Q: The target is a DUF2087 domain-containing protein from Lactobacillales: MDITGSFKDSRLQVILRKQKAKEALFEALIDRFEFGRDYSEKEVNEVLAAVYNDYAILRRYLVDTGRLGRDPYGQHYWRAEKKD

The starting antibody Fv, numbered sequentially along each chain, is: VH: EVQLVESGAEVKKPGASVKVSCKASGYTFTSDSMHWVRQAPGQRLEWMGWILPNIDVTKYSQKFQDRVTITRDTSASTAYMELSSLRSEDTAIYYCARYEREASDSDSGSPPELIVYWGQGTLVTVSS VL: QSALTQPASVSGSPGQSITISCTGTSSDIGGGFFVSWFQQHPGKAPKLMLYDDSKRASGVSSRFSGSKSGNTASLTISGLQAEDEADYYCSSGTSSRTVVFGGGTKLTVL

This is the structural model for those sequences.
Amino acid sequence: MDITGSFKDSRLQVILRKQKAKEALFEALIDRFEFGRDYSEKEVNEVLAAVYNDYAILRRYLVDTGRLGRDPYGQHYWRAEKKD
Amino acid sequence: EVQLVESGAEVKKPGASVKVSCKASGYTFTSDSMHWVRQAPGQRLEWMGWILPNIDVTKYSQKFQDRVTITRDTSASTAYMELSSLRSEDTAIYYCARYEREASDSDSGSPPELIVYWGQGTLVTVSS
Amino acid sequence: QSALTQPASVSGSPGQSITISCTGTSSDIGGGFFVSWFQQHPGKAPKLMLYDDSKRASGVSSRFSGSKSGNTASLTISGLQAEDEADYYCSSGTSSRTVVFGGGTKLTVL
């Protein structure tokens, strides 16, 4: 899936309803984050806002699927390493 | 079963340093954060700092930042807290705590459950 | 950095409800950072009771509930039981990306 450009709201909602397309979206989205870097919530939002205005839904999905780690207080985010 | 086992009690003189270890077993050591919290006798819990072992990033409370160093050895599944320039008021029990977000029955729209595992605590006594 | 403010003690009779307050500033609780609550019995490590402001940890009785408004978080324990007698601590993230605990509240059940 190619996400080099931003999405319109209606296209994103269709993608989020389909499990296979959703997984491909978030695999591509996580590549915008550097390994080994501690991100604030603002910094995560800035990365995601380049893709979609409602970045909070994207951030939540990345955290919930384990692609982004998040501390218990919502202050530190990191790109999770892939597990084998 | 998940376990955090800390090193044994220590007696130190003012001006010395102490290094407490916290060995983790029963889960992936590097997946989430490890925190250090102390409690002086009869006093409140006091957060000292944390480490993200997978990327070796630390953050310290302002009170301790000049004297505390938190490190890890991922091959030994062990975190360390070193406190330097000890004073009598540093007499306390030092806990390591592992915060972990694990999915259970959560699905889209719900965050994973939070679990906190604690070490047994390490008593550090600072006296002349 | 100052501890979050909790009452030093609270008491209640078995079967009653009590509320423990935890007050911070716009730099912690009031800044929208998540609050956790811990129970500590004498000689033991703390136990997580609530997280994400109001979510109960696994195995925690529904008698424990939490809320947050403005600069204040609250822990409410309904149907008090003798085993609820313990110290209770709140904690919050801060704008400096650190964690702060409250001063602790001793709950006595009589």

A: All structures and binding outcomes here are predictions, with no measurements behind them.

Q: The first trial is heavy P112→L + light S92→T, both in third CDR loops, with no reliable starting contacts. What is the expected effect?

A: Essentially none. Neither the starting design nor the variant settles convincingly on the target, so no contacts can be assigned.

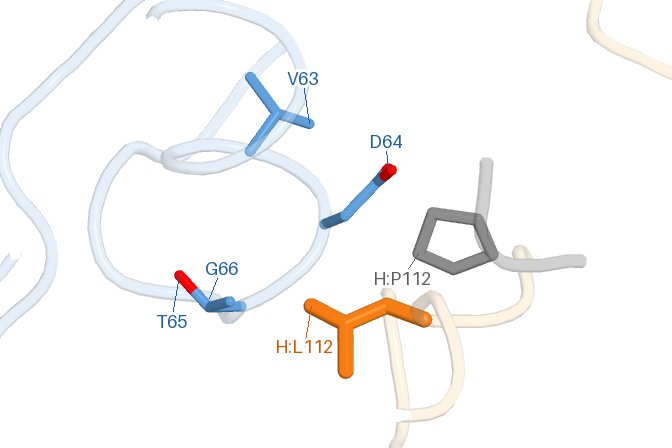
Heavy P112→L near target V63 to G66, with the old side chain gray, the new orange and the target blue. The close-ups each come from a single predicted structure, whose polar contacts are dashed; only those that persist from model to model count as bonds in the text.

Q: Which way does heavy I55→N + heavy Y99→N + light G93→N shift affinity?

A: Likely downward. The three polar amides bring no dependable pose, leaving the cause unclear.

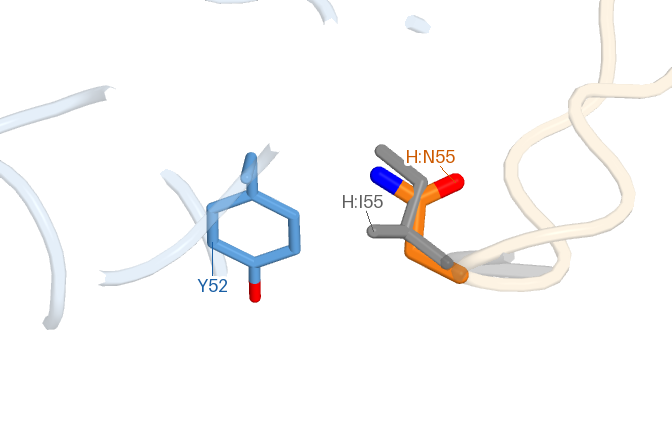
Heavy I55→N near target Y52.

Q: How does heavy D107→E + light D52→E + light G93→H compare with the parent sequence?

A: It is predicted to bind worse. Two acids lengthen and a glycine gains a ring, but no trustworthy contacts explain the loss.

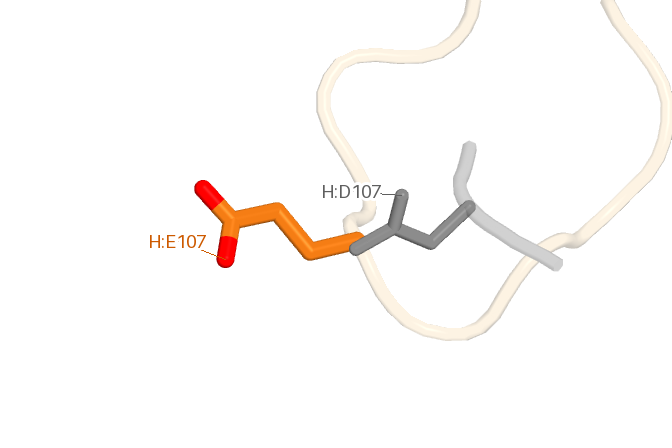
Heavy D107→E, with no target residue close enough to draw.

Q: Does heavy Y99→G + light S92→A + light G93→K + light R97→K help or harm?

A: It harms predicted binding, with placement still uncertain. Every replacement of light G93 so far accompanies a loss, though none is isolated.

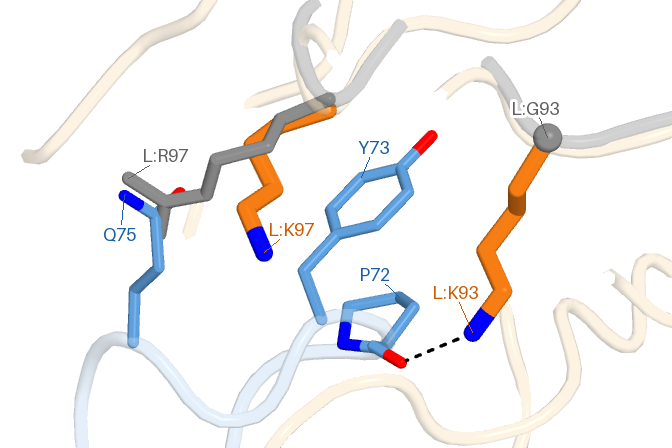
Light R97→K + light G93→K near target P72, Y73 and Q75.

Q: What should I expect from heavy I55→Y + heavy V57→Y + light V99→W?

A: About the same predicted binding. These larger aromatic side chains are not enough to establish a clear pose.

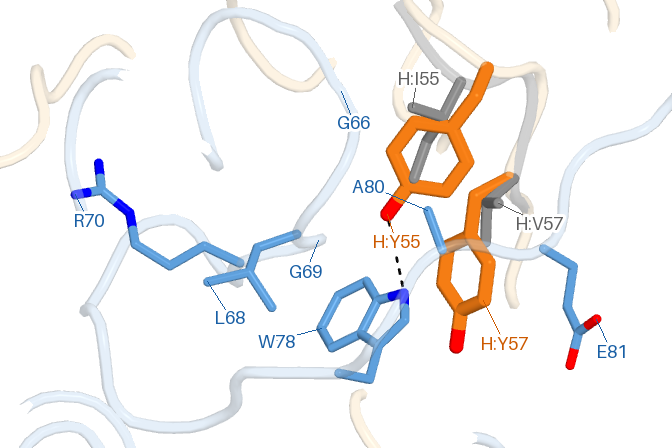
Heavy I55→Y + heavy V57→Y near target L68, R70 and W78.

Q: Where does heavy S33→D + heavy I55→T send affinity?

A: Down, by prediction, with no reliable contacts to say why. The starting design remains the parent sequence.

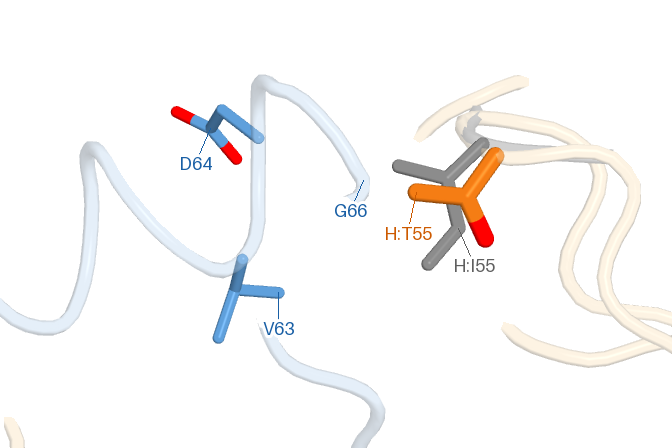
Heavy I55→T near target V63, D64 and G66.

Q: After heavy L52→I + heavy Y99→F, how does the binder compare?

A: It is predicted to bind better and becomes the parent sequence. A credible pose appears, with heavy I52 against target H76 and W78, and heavy F99 against target P72. Moving a branch and removing a hydroxyl may improve the fit to these rings, though neither substitution can be credited alone.

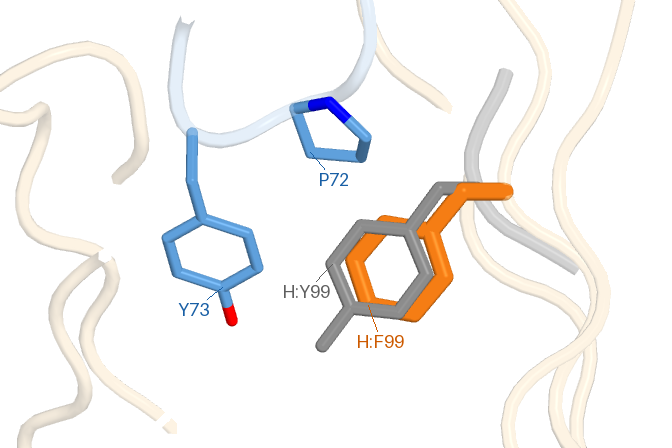
Heavy Y99→F near target P72 and Y73.

Q: Heavy D107 now touches target Q19 and forms a salt bridge with target K22. Light R97 pairs with target D38 and hydrogen-bonds to target Q75 and H76. Does heavy D107→T + light R97→N help or harm?

A: It greatly harms predicted binding, and the pose becomes uncertain. Both charges disappear, and asparagine is probably too short to reproduce the arginine's network.

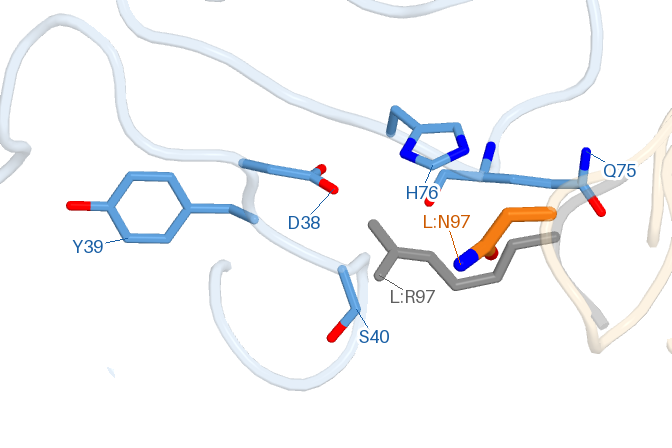
Light R97→N near target D38, Q75 and H76.

Q: Heavy W50 rests on target D71 and H76, and heavy I55 on target G36 to D38 and W78. What is expected of heavy W50→T + heavy I55→T?

A: Weaker predicted binding, without a clear pose. Small, polar threonines probably cover this ring-rich patch poorly.

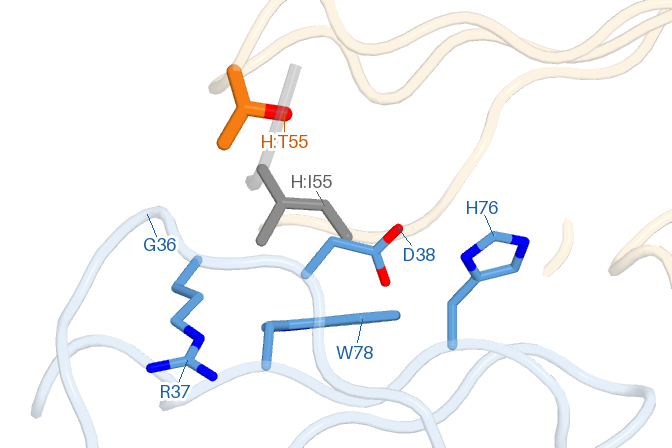
Heavy I55→T near target D38, H76 and W78.

Q: Which way does affinity move with heavy W50→I + heavy S106→T + light T98→N? Besides those tryptophan contacts, heavy S106 grazes target Q19 and T65, and light T98 grazes target Q75.

A: Likely neither way, so the parent sequence stays. In a shifted pose, heavy I50 still meets target D71 and H76, suggesting that another hydrophobic residue can serve there. Heavy T106 hydrogen-bonds to target Q19 and K22, but the added contacts bring no net gain.

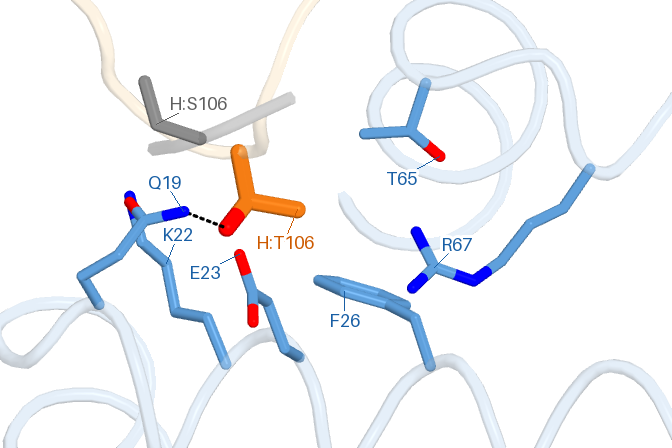
Heavy S106→T near target Q19, K22, F26 and T65.

Q: Heavy L114 lies against target P72, while light S92 and T98 skim target Y73 and Q75, respectively. How does heavy L114→I + light S92→L + light T98→S compare?

A: It is modelled to bind far worse, losing its defined placement. Leucine at light 92 may crowd target Y73, although the three effects cannot be separated.

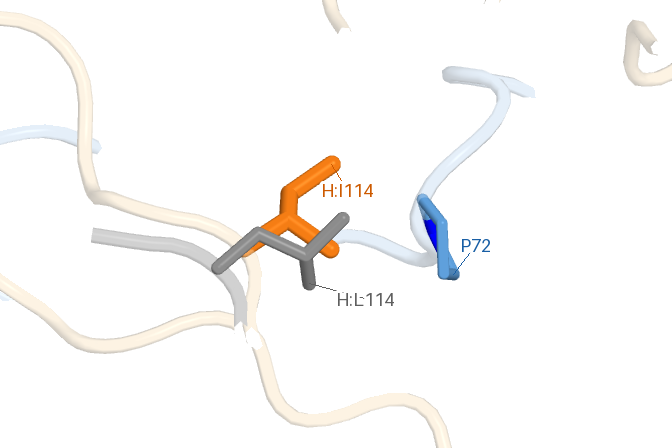
Heavy L114→I near target P72.

Q: Heavy P112 contacts target D64, and light S36 contacts target Y73. Is heavy P112→K + light S36→E helpful or harmful?

A: Very harmful to predicted binding, and no reliable pose remains. Losing proline may loosen the heavy loop, while glutamate may bury a charge beside target Y73.

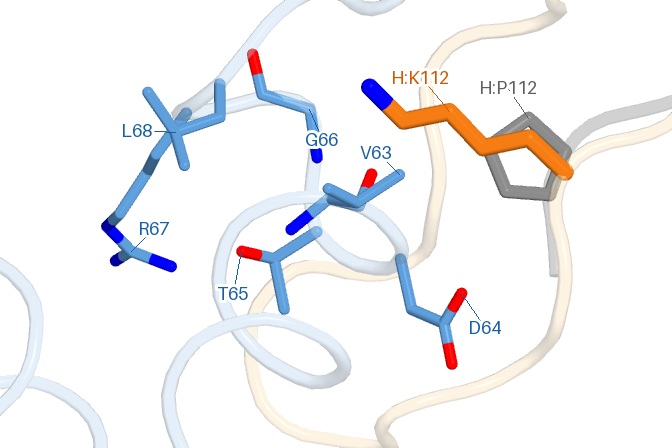
Heavy P112→K near target V63 to L68.

Q: What should heavy E102→R + heavy D107→E + light F34→Y + light S92→G do? Heavy E102 has no steady contact, and heavy D107 meets target Q19 and K22. Light F34 covers target R70, Y73 and G74, and light S92 brushes target Y73.

A: It is expected to enhance binding greatly, and all four substitutions carry forward. Light Y34 keeps the packing and a backbone hydrogen bond to target Y73, which light G92 still brushes. Heavy R102 and E107 have no steady partners, so the salt bridge to target K22 appears dispensable. Unchanged heavy R101 gains contact with target V63 and a hydrogen bond to the backbone of target R70, suggesting an indirect benefit through loop shape.

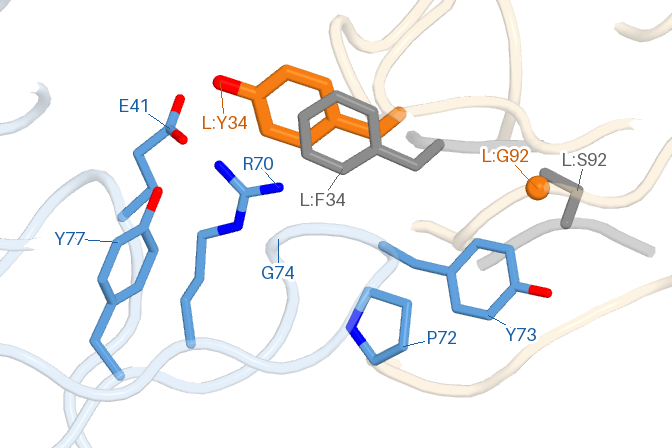
Light F34→Y + light S92→G near target R70, Y73 and G74.

Q: Heavy P53 has no steady target contact, and light S36 sits against target Y73. Which way does heavy P53→S + light S36→T shift affinity?

A: Sharply downward, by prediction. Light T36 only grazes target Y73, heavy R101 loses its new contacts, and heavy A103 leaves target T65. The proline may support the binding site's shape without touching the target.

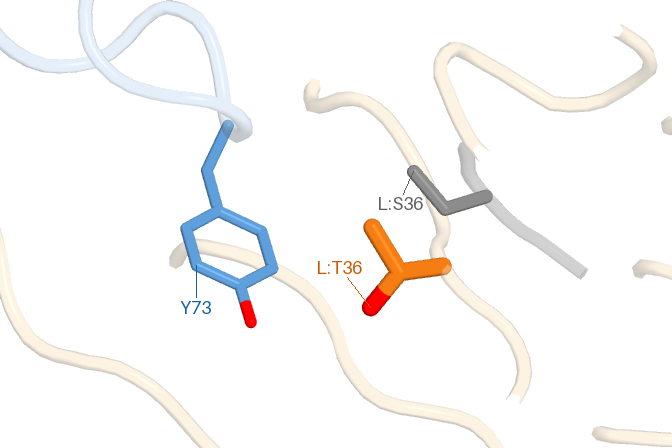
Light S36→T near target Y73.

Q: Heavy H35 lightly touches target P72 and Y73, and heavy I52 meets target H76 and W78. How does heavy H35→K + heavy I52→H compare with the parent sequence?

A: Its computed binding is far worse, with no convincing pose. Added charge and polarity probably suit these ring surfaces poorly.

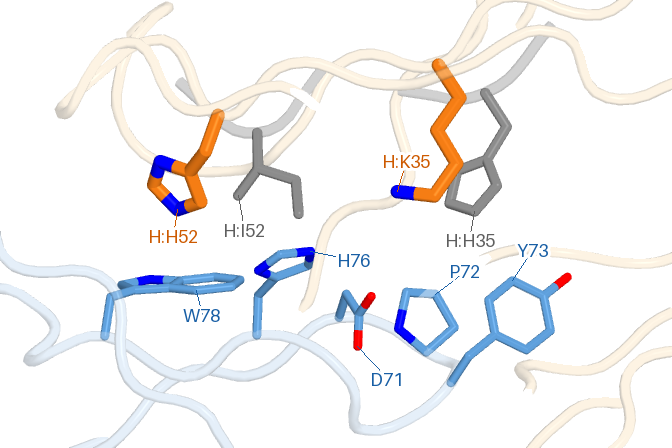
Heavy H35→K + heavy I52→H near target P72, Y73, H76 and W78.

Q: Heavy L114, light F33 and light S36 contact target P72, Q75 and Y73, respectively. Does heavy L114→I + light F33→S + light S36→T help or harm?

A: It helps predicted binding and becomes the parent sequence. Heavy I114 stays on target P72, light S33 skims target Y73 and Q75, and light R97 gains contact with target S40. Light T36 now hydrogen-bonds to target Y73, which may contribute. Heavy I114 and light T36 each appeared in a large loss earlier, so their context evidently matters.

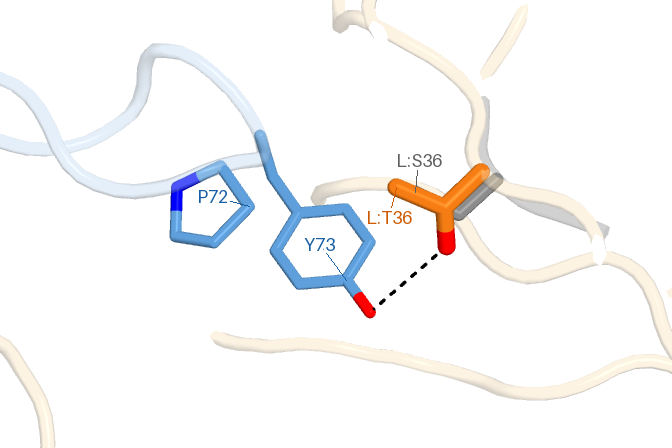
Light S36→T near target P72 and Y73.

Q: What is expected of heavy I52→L + heavy E107→S + heavy I114→L + light S33→L? Heavy I52 touches target H76 and W78, heavy E107 has no steady partner, and the others sit as just described.

A: Greatly diminished predicted binding. Heavy L114 keeps target P72 and light L33 meets target Q75, but the pose shifts. Heavy L52 loses target H76, heavy W50 loses target D71 and Q75, and heavy N54 loses target W78. Isoleucine's shape at heavy 52 may help seat this loop, though it is never changed alone.

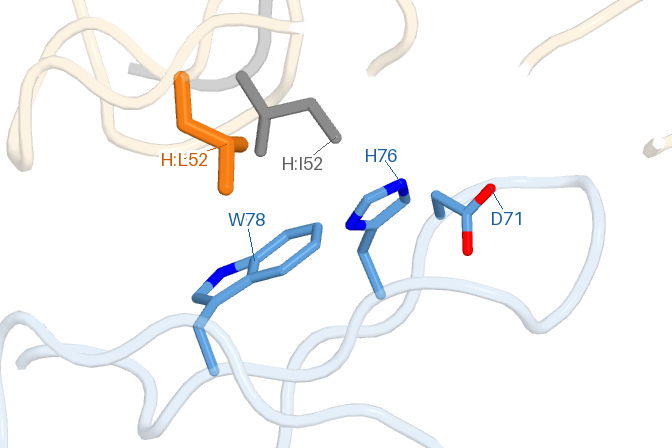
Heavy I52→L near target D71, H76 and W78.

Q: Which design is best overall?

A: The one carrying heavy L52→I + Y99→F + E102→R + D107→E + L114→I and light F33→S + F34→Y + S36→T + S92→G, predicted to bind far better than the start: VH: EVQLVESGAEVKKPGASVKVSCKASGYTFTSDSMHWVRQAPGQRLEWMGWIIPNIDVTKYSQKFQDRVTITRDTSASTAYMELSSLRSEDTAIYYCARFERRASDSESGSPPEIIVYWGQGTLVTVSS VL: QSALTQPASVSGSPGQSITISCTGTSSDIGGGSYVTWFQQHPGKAPKLMLYDDSKRASGVSSRFSGSKSGNTASLTISGLQAEDEADYYCSGGTSSRTVVFGGGTKLTVL

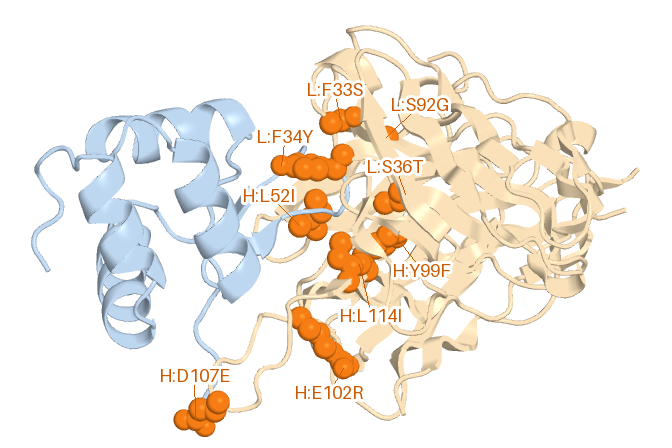
The final complex, target pale blue and binder pale orange, with substituted side chains as orange spheres.

Q: What does this target want from a binder?

A: The predictions favor a close fit around target P72 and Y73. Hydrophobic heavy F99 and I114 meet the proline, aromatic light Y34 lies against the tyrosine, and small hydroxyl-bearing light T36 and S91 hydrogen-bond to it. Hydrophobic heavy W50, I52 and I55 cover the patch around target H76 and W78. Complementary charges flank this core, light R97 pairing with target D38 and light D52 with target R70, while heavy R101, A103, S104 and P112 line target V63 to T65.

Since the substitutions come in groups, the warnings are tentative. The predictions favor keeping heavy P53 and P112, the arginine at light 97, and small residues at light 92 and 93. They disfavor polar replacements in the hydrophobic heavy patch and new charges beside target Y73.